# Side-chain preferences at a minibinder interface with DctP

A tryptophan presents its broad indole ring from a helix of the target, the TRAP transporter substrate-binding protein DctP from Halobacteria. Further aromatic residues, charged side chains and polar loops complete the site, which faces an 83-residue helical minibinder.

Target sequence: MQGGLGLAGLAGCVGLGGSGGGGGGSGNGSGGGGESATLKFAISGNQQSAHYKGAELLAETVDENSNGRLQLDVICCQKAGGPPEITKSVQQGTLDMRLSAVNNLAGITSAWLFCQLPCLWQEHRSMYDFFNQSDVVSRINEEARKNLTNVLMKAYWGSNGGSMRHLHATSKAGFTVPSGSSGQKMRVTESPIEKATVDQWGFSPSPVAWSETVSAMKQGVVDGIHIHYWWLYDSGMFNQIEYTVETATQDSPAVVQINQGSYEGLSEDLQDILDRSIEEVTSRQIELDIEQGNKGKRLIKEENSDIQIYQPTESEMKEWRQAAAPVYEQWLGEPGVEPEFVRKAAEFQSYDPPGRIS

Starting binder: GLSKKEKILRAFLEALIDLAKKKVDRGEPLDEVVEIIEGSVASQDEKGGDDLDMEEFMAVYKEMRDESLPELEKKEKEQEAKQ

Predicted complex (target, then binder):
């Protein structure tokens, strides 16, 4: 089978054209009473990803709620370009909508950096409830828009990781609390908060590019990785892992974005249909992401029978959380780690994170 | 010989090819498995600062896919015979 990998994104016409031609909105759609439009919706996941499934569900819902008057053209698999190119395209309006993990926007804005604080989220679902229900999120969105010009944030979806980040070791390391870390080298992203967290636990953080991580683990350059279950499974990296501790350290959401001009170019009726349709599917999309993570964990266990997955006891989890507390003192008040956002997240959950928030 | 960068890319892609083998061993249809793996290769997560030359990446992938395809087809036939 020749799967066509289209790296040449179709930088198609930005307009709200229907079926074919030129820019701008086309005439009558089916379903009566008003203008019609088609919006290009770029996502980065493959056809099996929770991101893609959510985007297709939204396209179906919008089509149904508009009686065919509003269509989403879902573009996956980086066919519209890589994340930096897609970000520019949405700002310029050559793509109408995109779904992006907020961490992929870190080069442009730090507005969501506070999500990376260790143990901020009491439960994985609490993060999503916060981002889709809390009144402070309008302030977070406005901070992001200072640099994401011409882009509106419409909803918060799953990160495509399916779980929170956990610690995975390439050996039967057996640690259950931070004091067992023994200076083991742990692959992290370039996130300084992730580095600080892993360092506070007594590991040696090693920022290694994603594509280099398998080689690093095989060569002993790193002794493990701090990552979500779905990413561990979908990359094949789980084959290098012999031991996991479910620290549930942190996660960050993805954000549904629309170009402001594309949105304002819709009639008020189509704007309402789009907004309501996004609202209708958001909870289901988040469930698809969580289901993907649960599937990843099950498949890892089935396909790597040597792995031990360790769930810390309540007492052990307290040790992980307390050891991470200095990260809060280090980072609160820095750009993107606004005390107000952290405090509002804690209040929303009725939960006290390990650090002092003041 | 292979460059250092090409060796690193092959190690990463080998992990994806090994995943494809496990999916076929589990009874997933080969054409669906290939499509999923190729979508994963095309969909890079920038968390970690990767700066990949996608033409080079896909060229290495296609070579590895072609090397592995006979084994994958045999595994699929073996799975079909068990059903």
């Amino acid at each position: 089978m020749q799967g066509g990998l289209g790296l040449a994104g179709l930088a198609g016409c930005v307009g709200l054209g229907g079926s074919g031609g030129g820019g701008g909105g086309s005439g009558n759609g089916s379903g009566g009473g008003g203008e019609s439009a088609t919006l290009k919706f770029a996502i980065s996941g493959n056809q099996q990803s929770a991101h893609y499934k959510g985007a297709e569900l939204l396209a179906e819902t919008v089509d149904e709620n508009s009686n065919g008057r509003l269509q989403l053209d879902v573009i996956c698999c980086q066919k519209a370009g890589g994340p930096p190119e897609i970000t520019k395209s949405v700002q310029q309006g050559t793509l109408d909508m995109r779904l992006s993990a907020v961490n992929n926007l870190a080069g442009i804005t730090s507005a969501w950096l506070f999500c990376q604080l260790p143990c901020l989220w009491q439960e994985h679902r609490s993060m999503y409830d916060f981002f889709n229900q809390s009144d402070v999120v309008s302030r977070i969105n406005e901070e992001a828009r200072k640099n994401l010009t011409n882009v509106l944030m419409k909803a918060y979806w799953g990160s495509n990781g399916g779980s929170m980040r956990h610690l995975h070791a390439t050996s039967k390391a057996g640690f259950t609390v931070p004091s067992g870390s023994s200076g083991q080298k742990m692959r992290v992203t370039e996130s300084p908060i992730e580095k600080a967290t892993v360092d506070q636990w007594g590991f040696s953080p090693s920022p290694v590019a994603w594509s280099e991580t398998v080689s690093a683990m095989k060569q002993g350059v790193v002794d493990g990785i701090h990552i979500h279950y779905w990413w561990l499974y979908d990359s094949g990296m789980f084959n290098q892992i012999e031991y996991t501790v479910e620290t549930a350290t942190q996660d960050s959401p993805a954000v549904v974005q629309i170009n402001q001009g594309s949105y304002e170019g819709l009639s008020e009726d189509l704007q309402d249909i789009l907004d309501r349709s996004i609202e209708e599917v958001t909870s289901r999309q988040i469930e698809l992401d969580i289901e993907q993570g649960n599937k990843g964990k099950r498949l890892i266990k089935e396909e790597n029978s040597d792995i031990q997955i360790y769930q810390p006891t309540e007492s052990e989890m307290k040790e992980w959380r307390q050891a991470a507390a200095p990260v809060y003192e280090q980072w609160l008040g820095e750009p993107g780690v606004e005390p107000e956002f952290v405090r509002k997240a804690a209040e929303f959950q009725s939960y006290d994170p390990p650090g002092r928030i003041s | 010989g292979l460059s250092k960068k090409e060796k690193i890319l092959r190690a990463f892609l080998e992990a994806l090819i090994d995943l494809a083998k496990k999916k076929v061993d589990r009874g997933e249809p080969l054409d669906e498995v290939v499509e999923i793996i190729e979508g994963s290769v095309a969909s890079q997560d920038e968390k970690g600062g990767d700066d990949l030359d996608m033409e080079e990446f896909m060229a290495v992938y296609k070579e590895m896919r072609d090397e592995s395809l006979p084994e994958l087809e045999k595994k699929e036939k073996e799975q079909e015979a068990k059903q």

All structures and binding outcomes here are predicted by a computational model, not measured. Each candidate is made from, and compared with, the best design so far, called the reference.

At the start, binder helix 1 sets F12 against target W210, S211 and M237, while its E14 and R26 form salt bridges with target K218 and E303. Binder helix 2 contributes S40, which hydrogen-bonds to target N46 and D234.

## Helix 2 beside the target's tryptophans

With K47->Y in helix 2, the model finds the design far more likely to bind. The lysine only grazes target W231, whereas the tyrosine lies against both W210 and W231, probably because a flat, uncharged ring complements the indoles better than a flexible cation. Elsewhere, binder K23 and D50 gain hydrogen bonds to target Q48 and S211, respectively. This candidate becomes the reference.

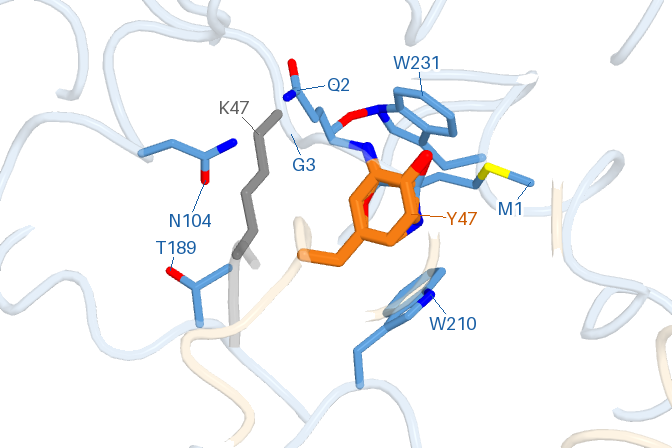
Binder substitution K47->Y, with the old side chain in gray, the new one in orange and target residues, including W210 and W231, in blue. Only one of the repeated predictions is pictured each time, with dashes for its possible hydrogen bonds; the description keeps to bonds found in a majority of the models.

One helical turn earlier, Q44->Y makes binding less likely by the model. The glutamine has a marginal contact with target W210, and the tyrosine an equally marginal one with target Q78. The ring apparently adds bulk without finding a surface to cover, and the binder keeps Q44.

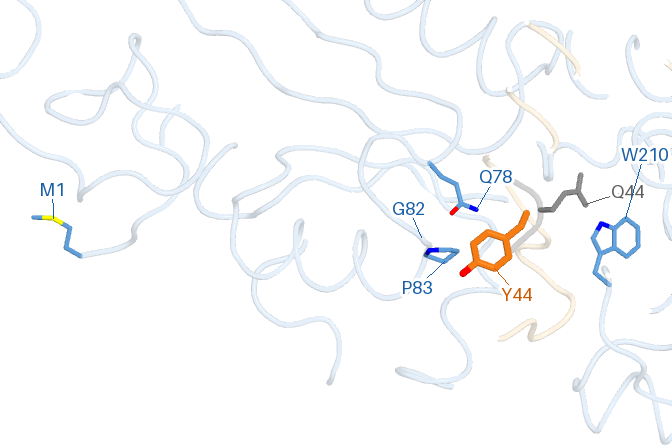
Binder substitution Q44->Y, with target Q78, P83 and W210.

## The flanks of the interface

Combining L19->W in helix 1 with D50->I in a binder loop yields a candidate predicted to be far less likely to bind. In the reference, L19 rests on target Y233, D234 and F238, and D50 hydrogen-bonds to target S211 and the backbone of W210 and S211. The model cannot place the altered binder with confidence, so its contacts are unknown. Crowding by tryptophan and loss of the aspartate's hydrogen bonds are both plausible causes. Neither substitution is kept.

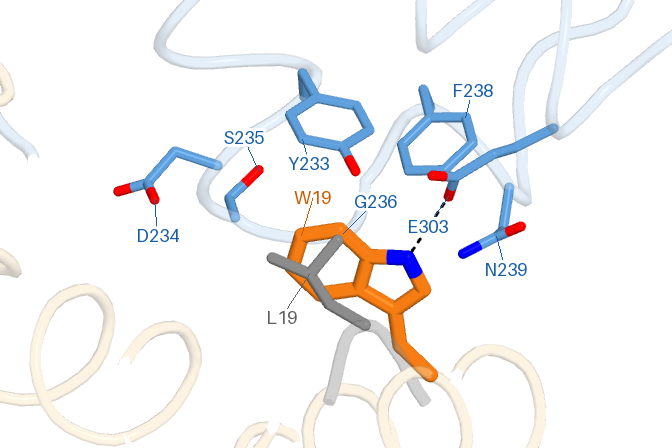
Binder substitution L19->W, with target Y233, D234 and F238.

The pair D45->S, in helix 2, and E78->A, in helix 3, raises the modelled likelihood of binding. Serine preserves the aspartate's hydrogen bond to target Q78 but gives up its contact with target P83. Binder position 78 has no lasting contact in either form. The binder also shifts, bringing its Q44 against target S235 and into a hydrogen bond with the backbone of D234, while its I8 and A11 leave target S215. This reseating may explain the gain, although neither substitution can be credited alone. Both enter the reference.

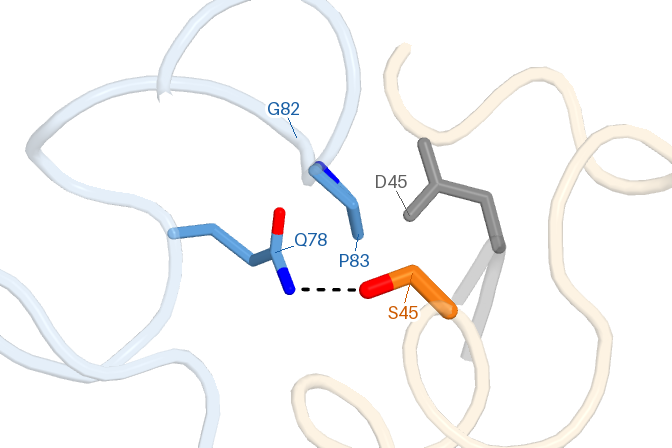
Binder substitution D45->S, with target Q78, G82 and P83.

A15->N, in helix 1, gives a design that the model considers more likely to bind. Alanine simply touches target G236. Asparagine retains that contact and hydrogen-bonds to the G236 backbone and to target N239 and Q240. An amide can both donate and accept hydrogen bonds, which seems to suit this polar patch well enough to offset the loss of binder K22's bond to N239. The substitution is carried forward.

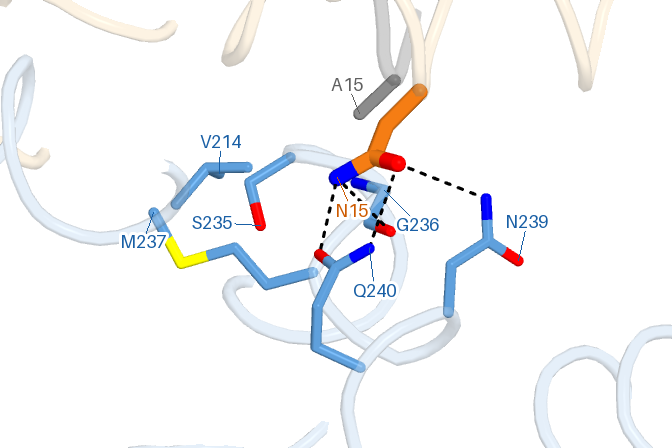
Binder substitution A15->N, with target G236, N239 and Q240.

Binding is predicted to be less likely when helix 1 carries E14->F and K22->G. Phenylalanine trades the salt bridge with target K218 for a glancing contact, and glycine removes a lysine that only brushed target N239 and E303. Binder N15 also loses its hold on N239. The missing polar contacts and glycine's low helix propensity could each contribute, and the reference stands.

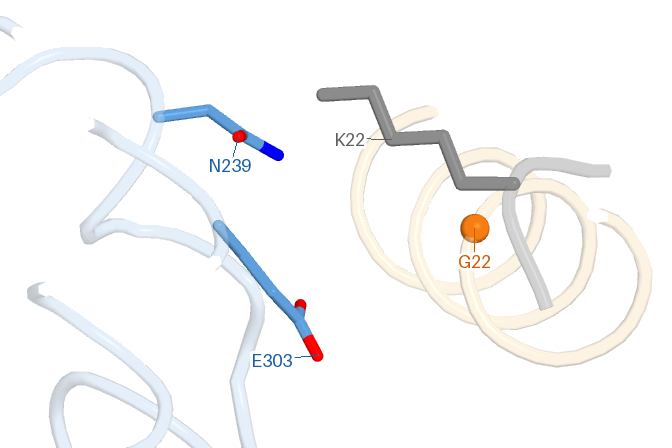
Binder substitution K22->G, with target N239 and E303.

## The aromatic surface and its polar neighbours

Together, K23->I and Y47->D leave the binder far less likely to bind, according to the model. Binder position 23 skims target Y233 whichever residue it holds. Position 47 changes more: tyrosine contacts target W210 and W231 and hydrogen-bonds to D234, whereas aspartate touches target W210 and I227 and forms salt bridges with R165 and R187. The contacts point to the missing tyrosine, though this pair cannot establish that. Both substitutions are discarded.

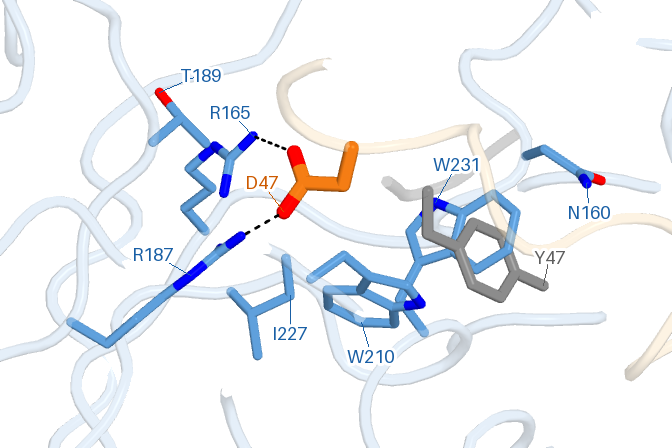
Binder substitution Y47->D, with target R165, R187, W210 and W231.

The isomeric substitution L19->I lowers the predicted likelihood of binding. Leucine in this reference reaches target Y233 and E303, while isoleucine settles on target F238 instead. On helix 2, binder A42 and E46 lose contacts with target C77 and N104. Branching close to the backbone may fit this spot less well, and leucine stays.

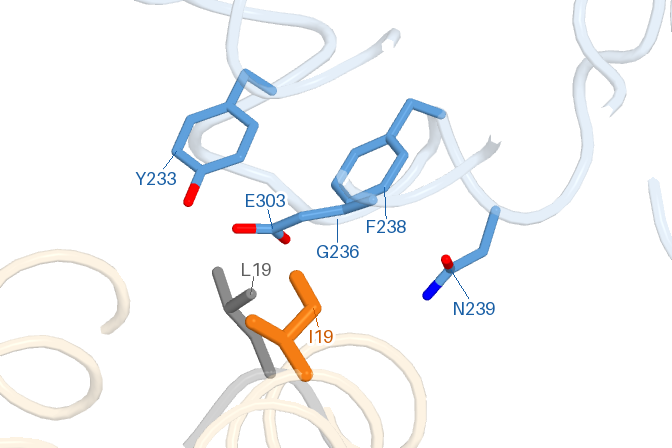
Binder substitution L19->I, with target Y233, F238 and E303.

After E35->N in helix 2, the model judges binding about as likely as before. Asparagine turns a faint contact with target Q47 into a hydrogen bond, and binder E46 gains hydrogen bonds to target S44, N104 and the backbone of A101. These bonds may do little more than replace bonds to water. The reference retains E35.

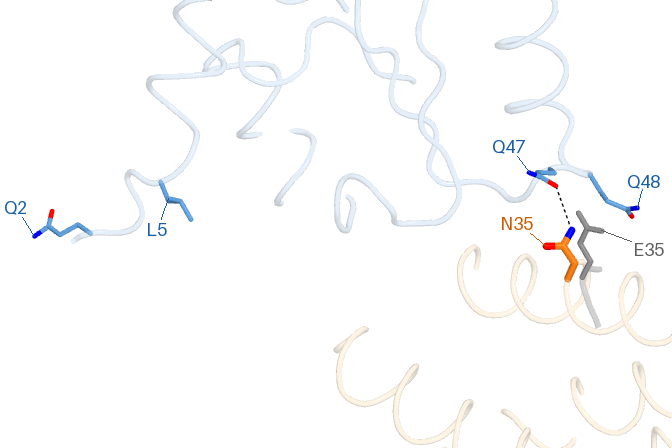
Binder substitution E35->N, with target Q47 and Q48.

On its own, Y47->D makes the design far less likely to bind in the model. Aspartate again pairs with target R165 and R187 and touches I227, but the packing against both tryptophans and the hydrogen bond to target D234 disappear. The large drop therefore does not require K23->I. The salt bridges probably cannot repay the lost ring and the cost of stripping water from a carboxylate, and tyrosine is retained.

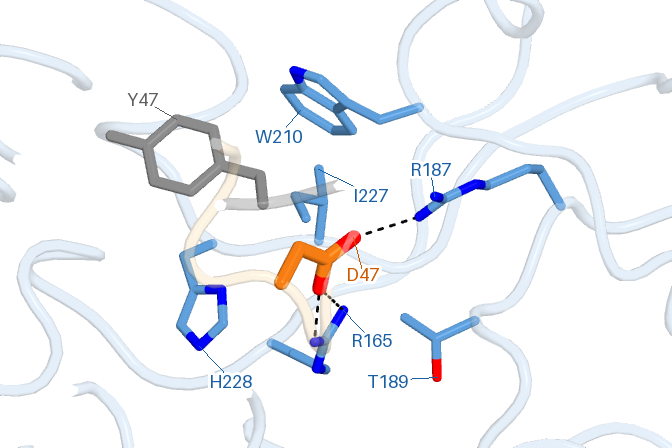
Binder substitution Y47->D, with the old binder superposed on the new pose, beside target R165, R187, W210 and I227.

Y47->E supplies a longer acid, and by the model this candidate is far less likely to bind than the reference. Glutamate reaches the same target arginines and lies against W210 and I227, yet lacks the contacts with W231 and D234. As with the lone aspartate substitution, binder S43 and Q44 lose their hydrogen bonds to the target backbone. Extra reach appears no substitute for an uncharged ring, and the reference is unchanged.

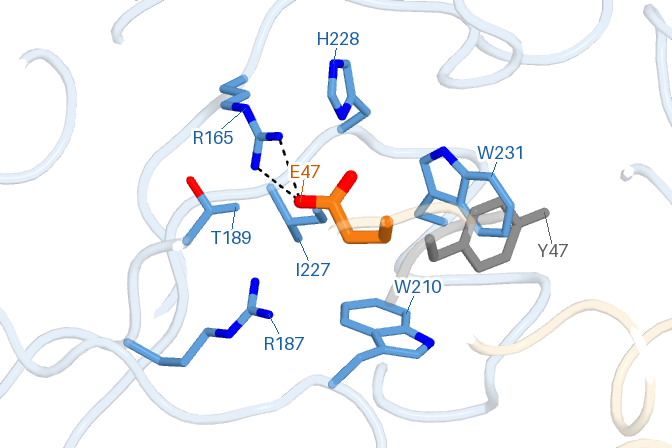
Binder substitution Y47->E, with target R165, R187, W210 and W231.

## Around target N46, D234 and G236

A candidate bearing E38->H and S43->H in helix 2 is computed to be less likely to bind. Binder position 38 makes no persistent contact before or after. At position 43, serine's hydrogen bond to the backbone of target N46 gives way to histidine packing against target S44 and G45, and neighbouring binder Q44 loses its contacts with target D234 and S235. The larger side chain may displace this stretch of helix, though an effect of position 38 cannot be excluded. Neither substitution is adopted.

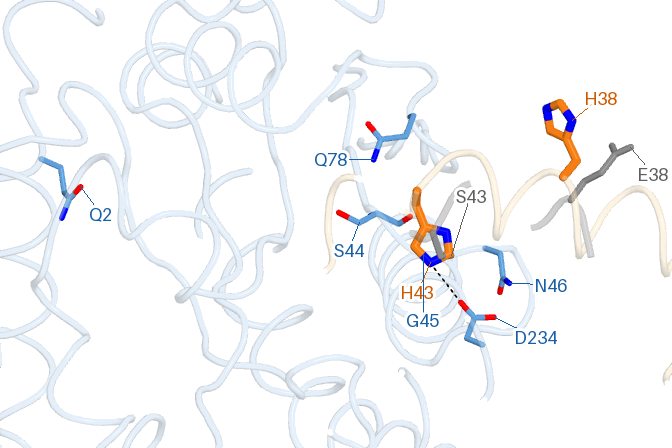
Binder substitutions S43->H and E38->H, with target S44, G45, N46 and D234.

With I36->E and S40->D, the model rates binding far less likely. Glutamate abandons the isoleucine's contact with target Q48. Aspartate replaces a hydroxyl that hydrogen-bonds to target D234, so that two negative charges now sit close together. Repulsion is a reasonable explanation, but its share cannot be separated from that of the lost packing. The binder keeps I36 and S40.

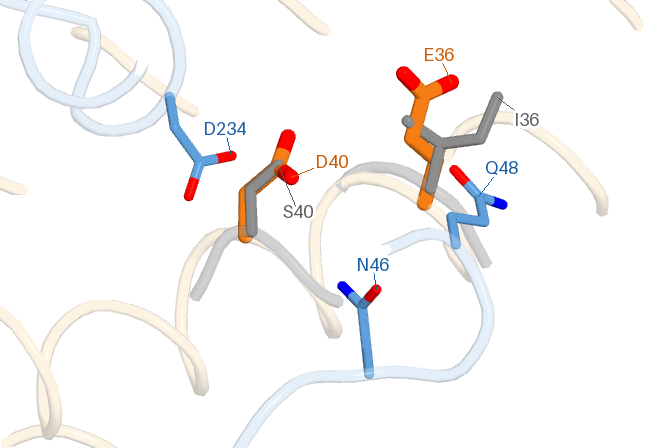
Binder substitutions S40->D and I36->E, with target N46, Q48 and D234.

In helix 1, N15->H with L19->F leaves the predicted likelihood of binding essentially unchanged. Histidine gives up the bonds to target N239 and Q240, but touches target V214 and hydrogen-bonds to the backbone of S235 and G236. Phenylalanine keeps target Y233 and exchanges E303 for G236 and F238, while binder E14 loses its salt bridge to target K218. Gains and losses seem to balance, and the reference is not replaced.

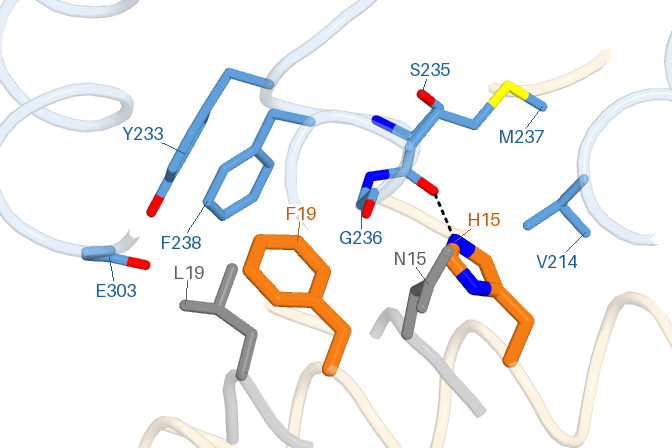
Binder substitutions N15->H and L19->F, with target V214, Y233, S235, G236 and F238.

## The interface as a whole

The best design carries K47->Y, D45->S, E78->A and A15->N. By the model it is far more likely to bind than the starting binder, and its interface is predicted with confidence.

Final binder: GLSKKEKILRAFLENLIDLAKKKVDRGEPLDEVVEIIEGSVASQSEYGGDDLDMEEFMAVYKEMRDESLPELEKKEKAQEAKQ

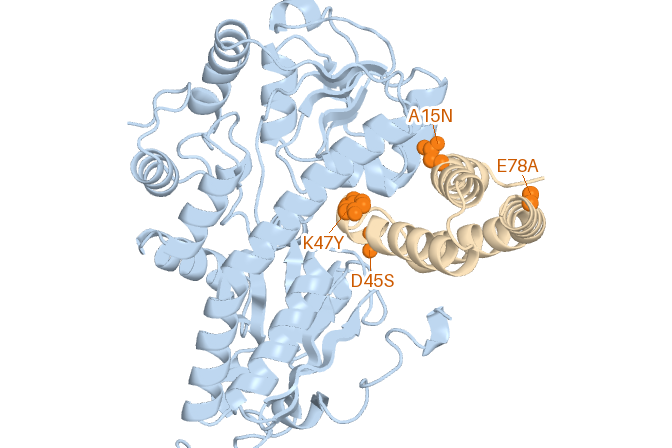
The whole final complex, with the target in pale blue, the binder in pale orange and the side chains that differ from the start as orange spheres.

The predictions most clearly favor tyrosine at binder position 47, where it covers target W210 and W231 and hydrogen-bonds to D234. Lysine, aspartate and glutamate all fare far worse there, even when the acids form salt bridges. Along the rest of helix 2, the favored designs keep glutamine rather than tyrosine at 44 and, on the evidence of paired substitutions, isoleucine at 36 and small hydroxyl side chains at 40, 43 and 45.

On helix 1, the predictions favor a hydrogen-bonding side chain at 15, facing target G236, and leucine at 19, against target Y233, although histidine and phenylalanine together serve about equally well. Binder F12, L16 and R26 also contact the target, but are never varied. Beyond a charge at 47, the predictions argue against isoleucine at 19. Less certainly, since these changes come in pairs, they argue against tryptophan at 19, glycine at 22, histidine at 43, an acid at 40 beside target D234, and hydrophobic replacements for binder E14 and D50.